# Side-chain replacements in a nanobody against L-2,4-diaminobutyric acid acetyltransferase

This site on L-2,4-diaminobutyric acid acetyltransferase is mostly loops, with acidic side chains set among prolines and other nonpolar residues. Carboxylates and exposed backbone groups interact well with water, so a binder that covers them must compensate for the water it displaces.

Target sequence: MTAAQADLQIDRPRVADGAALWRIARDSEVLDLNSSYSYLLWCRDFAATSAVVRDGHGVPVGFITGYVRPDSPDTLLVWQVAVDGTYRGRGLAATLVDGLADRVARERGITILETTISPDNTASQRLFTSFAERRGARLEREVLFDTAVFPDGPHEPEVLYRIGPLSAGG

Starting nanobody: QVQLQESGGGLVQPGGSLRLSCIASGRTLGIISMGWFRQVPGKERTFVSGIKWKRGSTYYVNSVKGRFTISRDRAKNTVYLQMNSLKPEDTAVYYCAARDRLKGGGYWGQGTQVTVSS

The predicted pose of the binder on its target:
Amino acid sequence: MTAAQADLQIDRPRVADGAALWRIARDSEVLDLNSSYSYLLWCRDFAATSAVVRDGHGVPVGFITGYVRPDSPDTLLVWQVAVDGTYRGRGLAATLVDGLADRVARERGITILETTISPDNTASQRLFTSFAERRGARLEREVLFDTAVFPDGPHEPEVLYRIGPLSAGG
Amino acid sequence: QVQLQESGGGLVQPGGSLRLSCIASGRTLGIISMGWFRQVPGKERTFVSGIKWKRGSTYYVNSVKGRFTISRDRAKNTVYLQMNSLKPEDTAVYYCAARDRLKGGGYWGQGTQVTVSS
């Protein structure tokens, strides 16, 4: 029995975490920064399908936000994953994806993880490809949102990564 | 805080060519892509072409692939759209656009008219 392997706890976010999530996204090089209001809503309304990792003072230093798709209740959609720059290189993003997927599979019965990734975001591409490999899951890709559907400026296509079936944490 | 100014529009016959330019000024550090949209009166603006600002990768709506080429000169903060083999359906006001990662929505120019008719 190894308590050291259970040392890294994936907490649910709370509303008080919203400012830290916003800051982490703002300081990233690749994530769109959404309104601070949206991070507060994620921390309230999607806490059960999202996670944070905290420093020794309880402040989030990484997060993953997601939701179970209303019309596809076997599917967890991951919205954003980000780790504070000073904590990168420690595997925290992978820990967040793995921990969230395990928790939501156990609690909600999801068997598929989806996310959208732009072609220029190679870090996210590696993160989710590696997740699929570790789970022995099939990874399918397709353009979900082509460039033409974005009304507010030039945007690369968003490619759907669909990963499953996930084991039930077994 | 970013201002975009287009130029190069005009009247051209079918099969002809035009080159649009757009100069960006102001606080441009957050720009991750620039490109072009076009608008026909009474309709929504629609995407034409974009270019990633740093890496230079390009993308196009299908109807202009092979006919339009987007490029940029980062030293001059300028994006270009070379429009060849122009068709009457390309007639529109062309707007330069810039996408900023840190600001919702984008920056837009005032537009330049392109008219393709005999």

All structures and outcomes here are computed predictions, untested by experiment. Residues are numbered sequentially along each chain, not by an antibody scheme. Each variant is made from the best design so far and compared with it.

## R101P

The binder's Arg101, in CDR3, hydrogen bonds to the target backbone at Ala25, Arg26, Ser28 and Leu31, and to the Ser28 side chain. It also lies against target Glu29 and Val30, and its own backbone pairs with that of Leu33.

With proline here, the variant ranks far lower and yields no reliable pose. Proline has neither a polar side chain nor a backbone NH, so it probably cannot sustain this network.

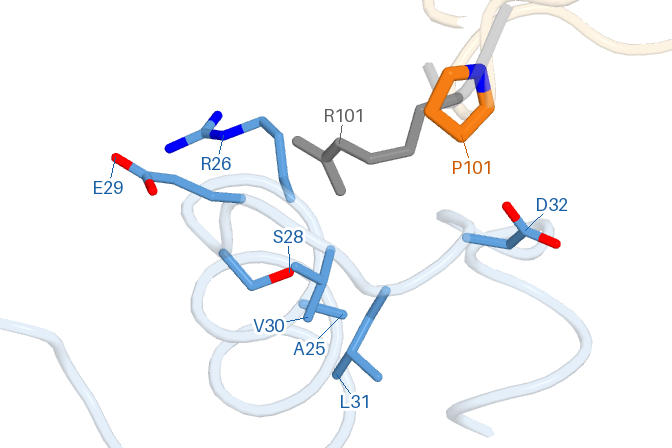
R101P is laid onto the earlier pose near target Ala25, Ser28 and Leu31, with the old side chain gray, the new one orange and target residues blue. Here and below, any dashes link polar atoms that lie close in one sampled model; the text counts only contacts that most of the models share.

## Y59R, R99K and G105S

In the binder's CDR2, Tyr59 rests against target Thr147, Pro154, His155 and Glu156 and hydrogen bonds to the His155 backbone. In CDR3, Arg99 forms a salt bridge with target Asp32 and contacts Gly153 through His155, while Gly105 grazes target Asp152.

The combination is a much poorer predicted binder. Its placement on the target is uncertain, and no single replacement can be blamed.

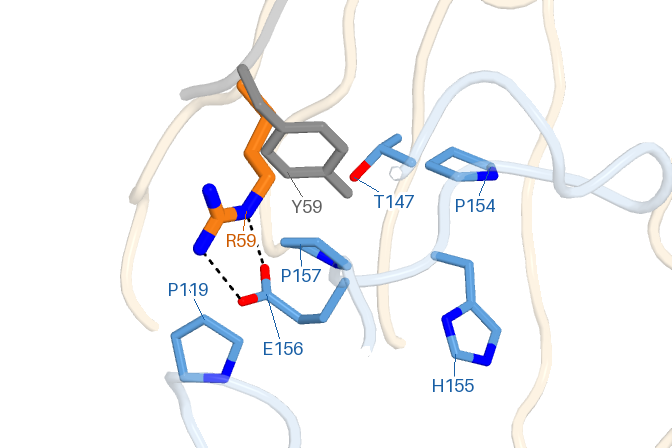
Y59R is shown with target Thr147, Pro154, His155 and Glu156.

## R55K

Arg55 in CDR2 makes only marginal contact with target Asp120. With lysine, the variant ranks about the same and is not kept.

Lys55 lies against Asp120 and hydrogen bonds to its backbone, but binder Arg101 loses its bond to the target's Ser28 side chain. The gain and loss may cancel.

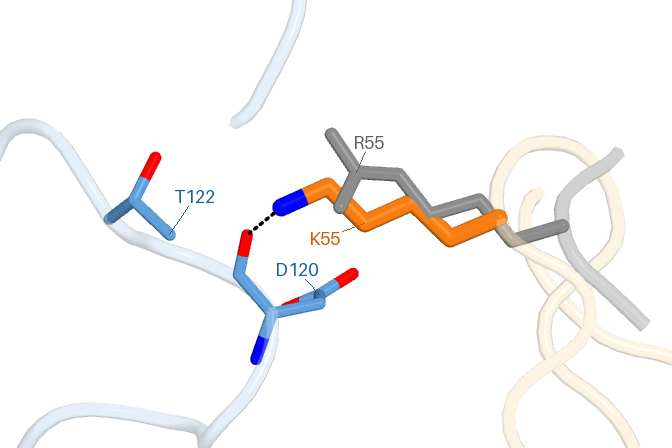
R55K is shown beside target Asp120 and Thr122.

## S33D

Ser33 in CDR1 touches target Pro154 and hydrogen bonds to its backbone. Aspartate is predicted to boost binding, and this variant becomes the best design so far.

Asp33 still touches Pro154 but lacks the hydrogen bond. Binder Phe47 also loses contact with target Ala148, and binder Arg101 with the Ser28 backbone. These contacts do not explain the gain.

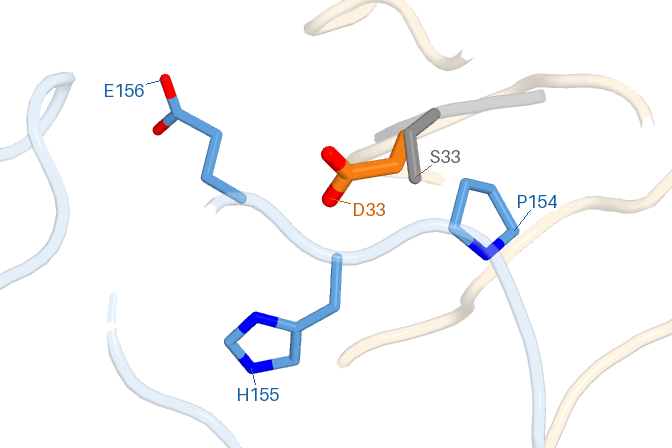
S33D is shown with target Pro154, His155 and Glu156.

## G106S

Gly106 in CDR3 just brushes target Asp152. With serine, the modelled interface improves, so G106S is carried forward with S33D.

Ser106 hydrogen bonds to the Asp152 backbone, and binder Phe47 regains target Ala148. A small polar residue plausibly helps by adding a bond without needing much room.

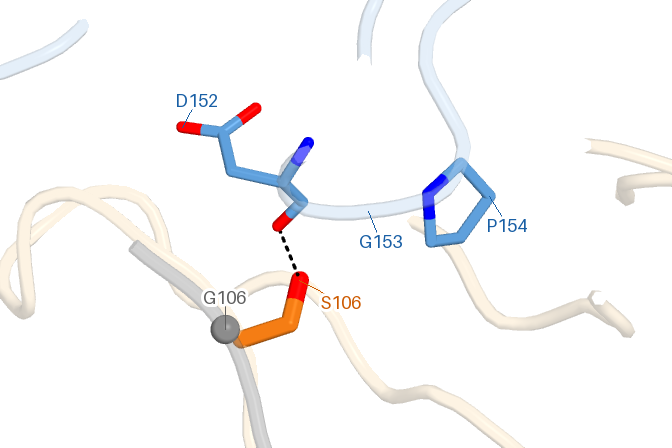
G106S is shown beside target Asp152, Gly153 and Pro154.

## M34E, K52R and R55K

Met34 in CDR1 scarcely reaches target Pro154. In CDR2, Lys52 and Arg55 both form salt bridges with target Asp120 at this stage, and Lys52 also touches target Glu156. The variant outperforms the best design so far in silico, and all three replacements are kept.

Arg52 bridges both Asp120 and Glu156, Lys55 keeps the salt bridge and adds a bond to the Asp120 backbone, and Glu34 stays peripheral. Arginine's broad guanidinium group may suit a position between two carboxylates, though its contribution is not isolated here.

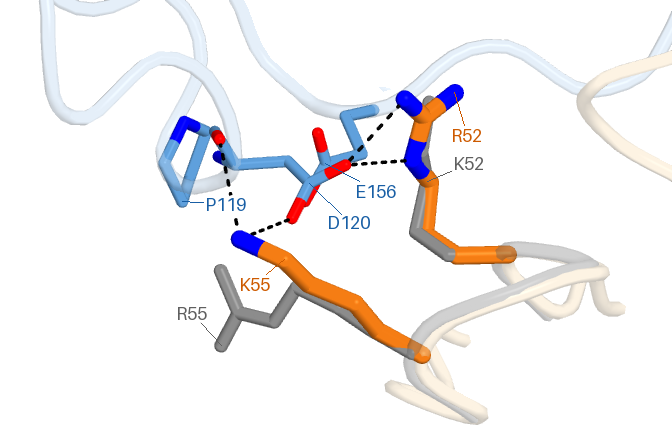
K52R and R55K are shown with target Asp120 and Glu156.

## R101S

Binder Arg101 still bonds to the target backbone at Ala25, Arg26 and Leu31, and to the Ser28 side chain. Serine is predicted to diminish binding sharply.

Ser101 only skims target Leu33, and binder Leu102 loses its contact with that residue. Serine can hydrogen bond but seems too short to reach arginine's partners.

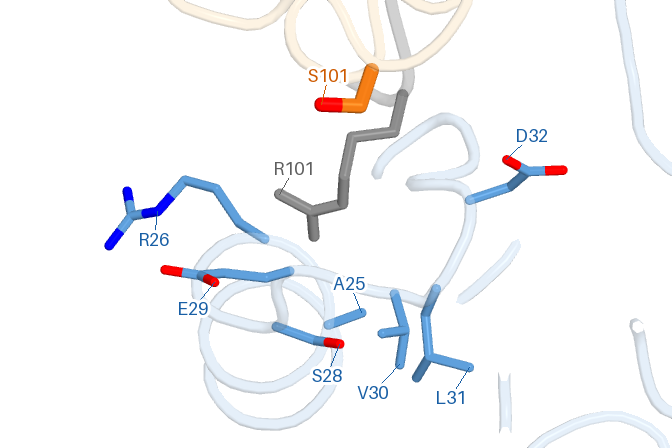
R101S is shown with target Ala25, Arg26, Ser28 and Leu31.

## R101Y

Tyrosine now replaces the same CDR3 arginine, which engages the target from Ala25 to Leu33. The modelled interface deteriorates badly.

Tyr101 leans against target Arg26 and Leu33 but makes none of the hydrogen bonds. Bulk and one hydroxyl apparently cannot replace a charged group that donates several bonds.

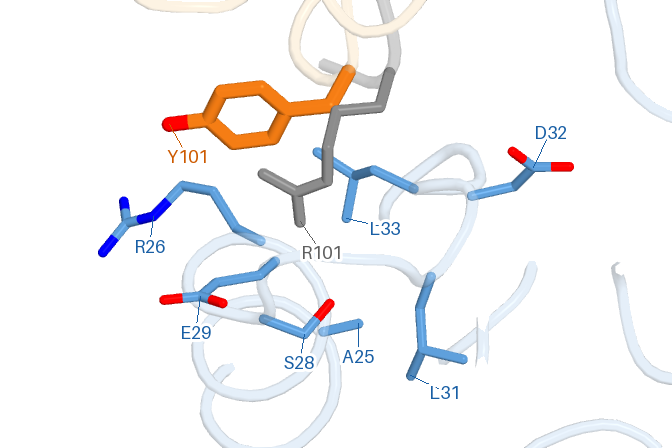
R101Y is shown with target Arg26, Ser28 and Leu33.

## R52G, R99T and L102R

Binder Arg52 pairs with target Asp120 and Glu156, and binder Arg99 with target Asp32. Leu102 in CDR3 rests on target Arg26 and Leu33. This variant ranks much lower.

The pose shifts, and those salt bridges disappear. Binder Arg102 bonds to the target's Arg26 backbone, while binder Asp33 ends up near the like-charged target Asp120. Poorer charge pairing is a likely cause, but the three effects are entangled.

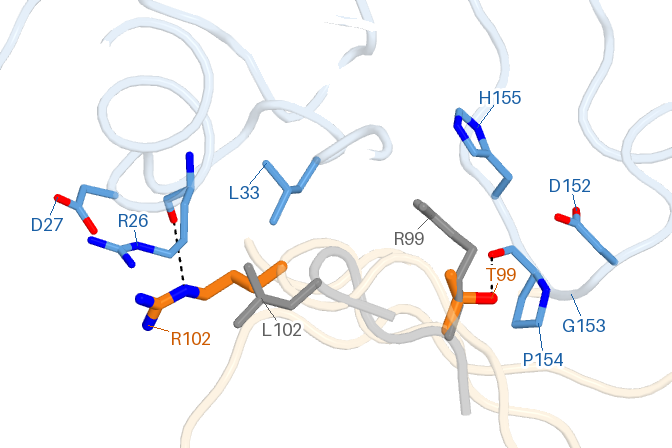
R99T and L102R are shown with target Arg26, Leu33 and Pro154.

## R99A

Besides pairing with target Asp32, binder Arg99 lies against Pro154 and His155 and bonds to the Pro154 backbone. The alanine variant underperforms severely in silico.

Ala99 touches only target Gly153, and binder Arg101 trades its bond to target Ala25 for one to Pro154. That rearrangement seems unable to offset the lost salt bridge and packing.

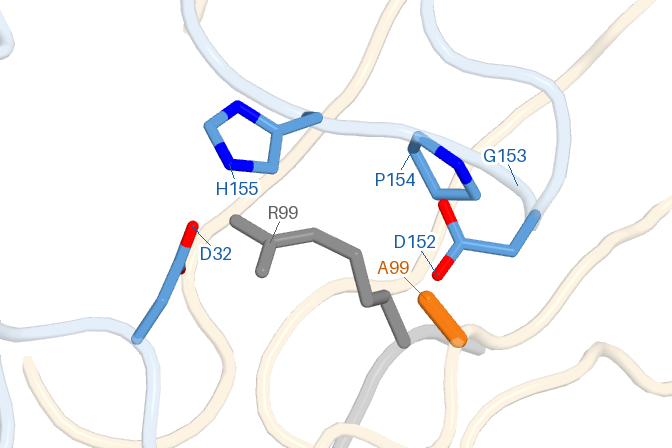
R99A is shown with target Asp32, Gly153 and Pro154.

## R99T

Threonine replaces binder Arg99, the link between target Asp32 and the Pro154 loop, this time with no accompanying change. The result is a far poorer predicted binder.

Thr99 keeps the bond to the Pro154 backbone but loses the salt bridge and packing. As with alanine, this suggests that reach and charge matter here.

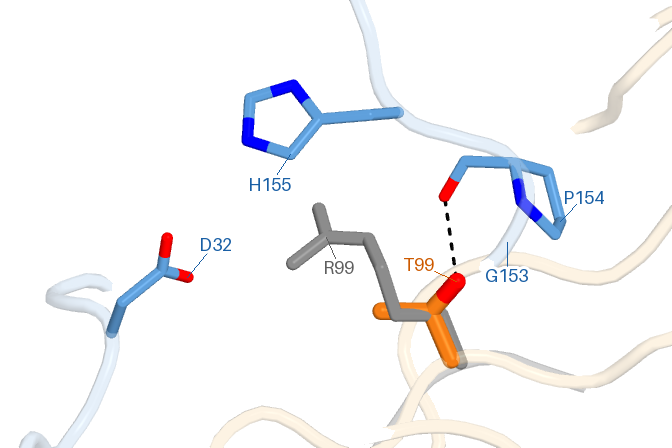
R99T is shown with target Asp32, Pro154 and His155.

## D33E, G35Q and R99Y

All three binder positions border target Pro154: Asp33 rests on it, Gly35 in CDR1 grazes it, and Arg99 bonds to its backbone. The variant ranks far below the best design so far.

No dependable pose emerges. Crowding around the proline or loss of the salt bridge to target Asp32 could be responsible.

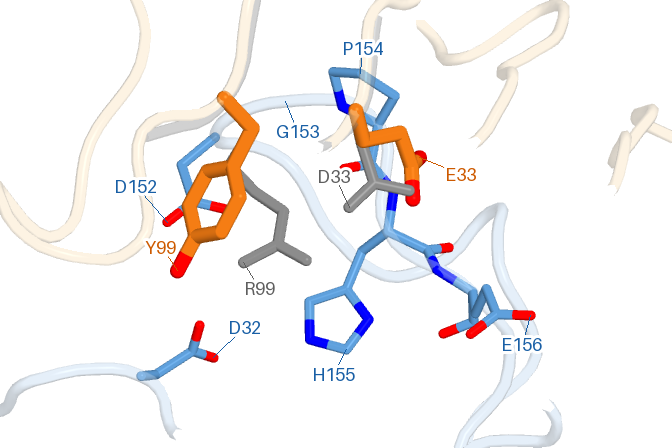
R99Y and D33E are laid onto the earlier pose near target Asp32, Pro154 and His155.

## D33M, Y59T and R101W

Binder Asp33 and Tyr59 both meet the target's Pro154 loop, while binder Arg101 holds the segment around target Ser28. Together, these replacements are predicted to diminish binding greatly.

The nanobody cannot be placed with confidence. Disturbing both parts of the site at once may leave too little to orient it.

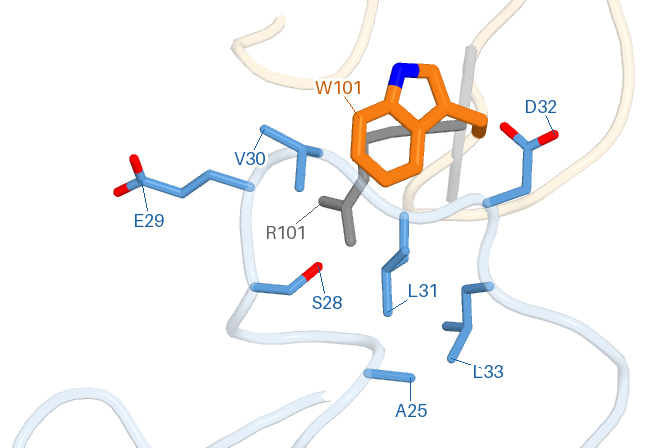
R101W is laid onto the earlier pose near target Ala25, Ser28 and Leu31.

## R52I

Binder Arg52 forms salt bridges with target Asp120 and Glu156. With isoleucine, the modelled interface deteriorates markedly.

Ile52 touches Glu156 but cannot balance its charge, and binder Phe37 and Tyr59 lose contact with target Pro154. Since lysine and arginine both form salt bridges here, the position appears to favor a cation.

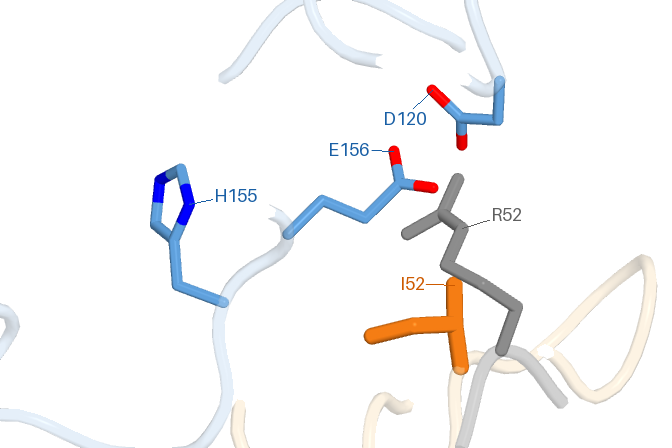
R52I is shown with target Asp120, His155 and Glu156.

## R101K

Lysine replaces binder Arg101 amid its bonds to target Ala25, Arg26, Ser28 and Leu31. The variant ranks lower, though by less than the other replacements here.

Lys101 bonds to all four residues, but the backbone pairing with target Leu33 and the packing against Glu29 through Leu31 are gone. A long cation seems to do part of the job, with arginine's shape fitting better.

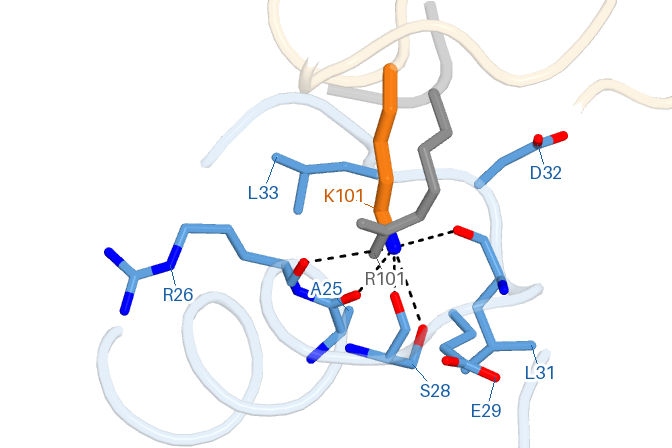
R101K is shown with target Ala25, Arg26, Ser28 and Leu31.

## D33T

Binder Asp33 sits against target Pro154. With threonine, the design underperforms in silico.

Thr33 keeps that contact, but binder Tyr59 loses target Pro154 and His155, including its hydrogen bond, and meets Pro157 instead. The cost may therefore be indirect, arising from how the tyrosine sits on the loop.

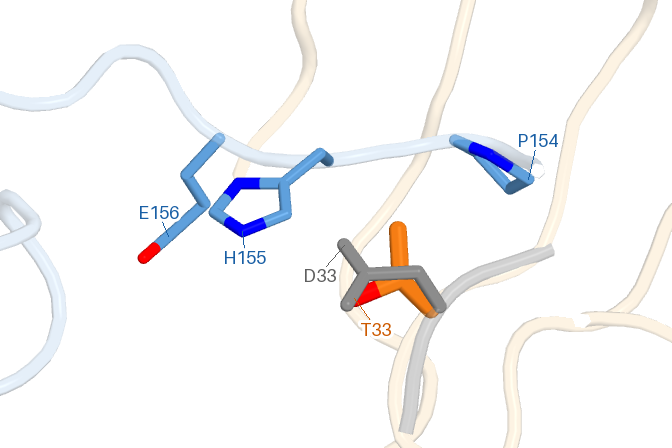
D33T is shown with target Pro154, His155 and Glu156.

## Y59N

Binder Tyr59 spans target Thr147 and Pro154 through Glu156, bonding to the His155 backbone. Asparagine makes a much poorer predicted binder.

Asn59 retains only Thr147, although binder Ser57 gains a bond to target Glu156. The smaller amide probably lacks the ring's reach and surface.

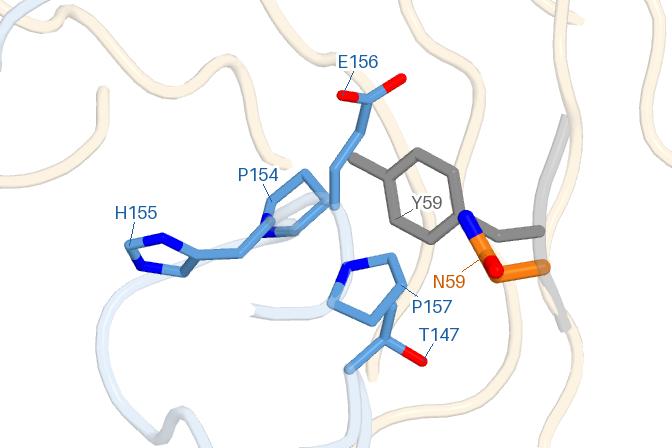
Y59N is shown with target Thr147, Pro154, His155 and Glu156.

## The resulting design

The best design overall carries S33D, M34E, K52R, R55K and G106S. It ranks far higher than the starting nanobody, and its interface is predicted with confidence.

Final sequence: QVQLQESGGGLVQPGGSLRLSCIASGRTLGIIDEGWFRQVPGKERTFVSGIRWKKGSTYYVNSVKGRFTISRDRAKNTVYLQMNSLKPEDTAVYYCAARDRLKGGSYWGQGTQVTVSS

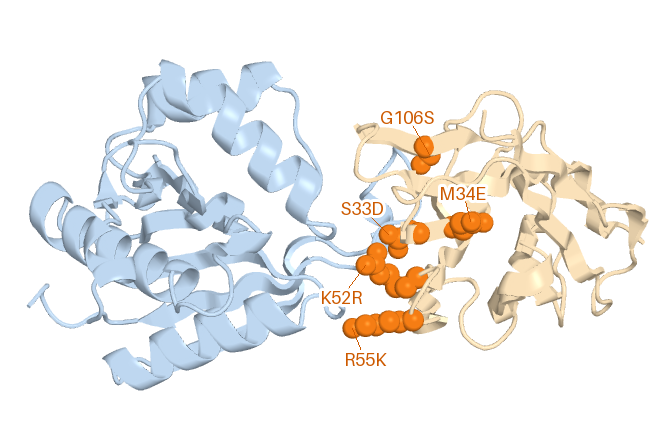
The final complex shows the target in pale blue and the binder in pale orange, with side chains that differ from the start as orange spheres.

## What this target wants from a binder

The predictions favor arginine at three binder positions: 101 for the target backbone around Ala25 to Leu31, 99 for target Asp32 and Pro154, and 52 for target Asp120 and Glu156. They also favor tyrosine at 59, which joins the framework residues Phe37, Phe47 and Trp108 in an aromatic surface against the target's Pro154 loop.

Elsewhere on the binder, serine is preferred to glycine at 106, and aspartate to serine or threonine at 33. Lysine and arginine fare similarly at 55, while the separate value of Glu34 is unknown.

The predictions argue against shortening or neutralizing the three arginines, or shrinking Tyr59. At 101, even lysine falls short, so matching the target's charge appears to work best when the side chain also has the shape to fit its partners.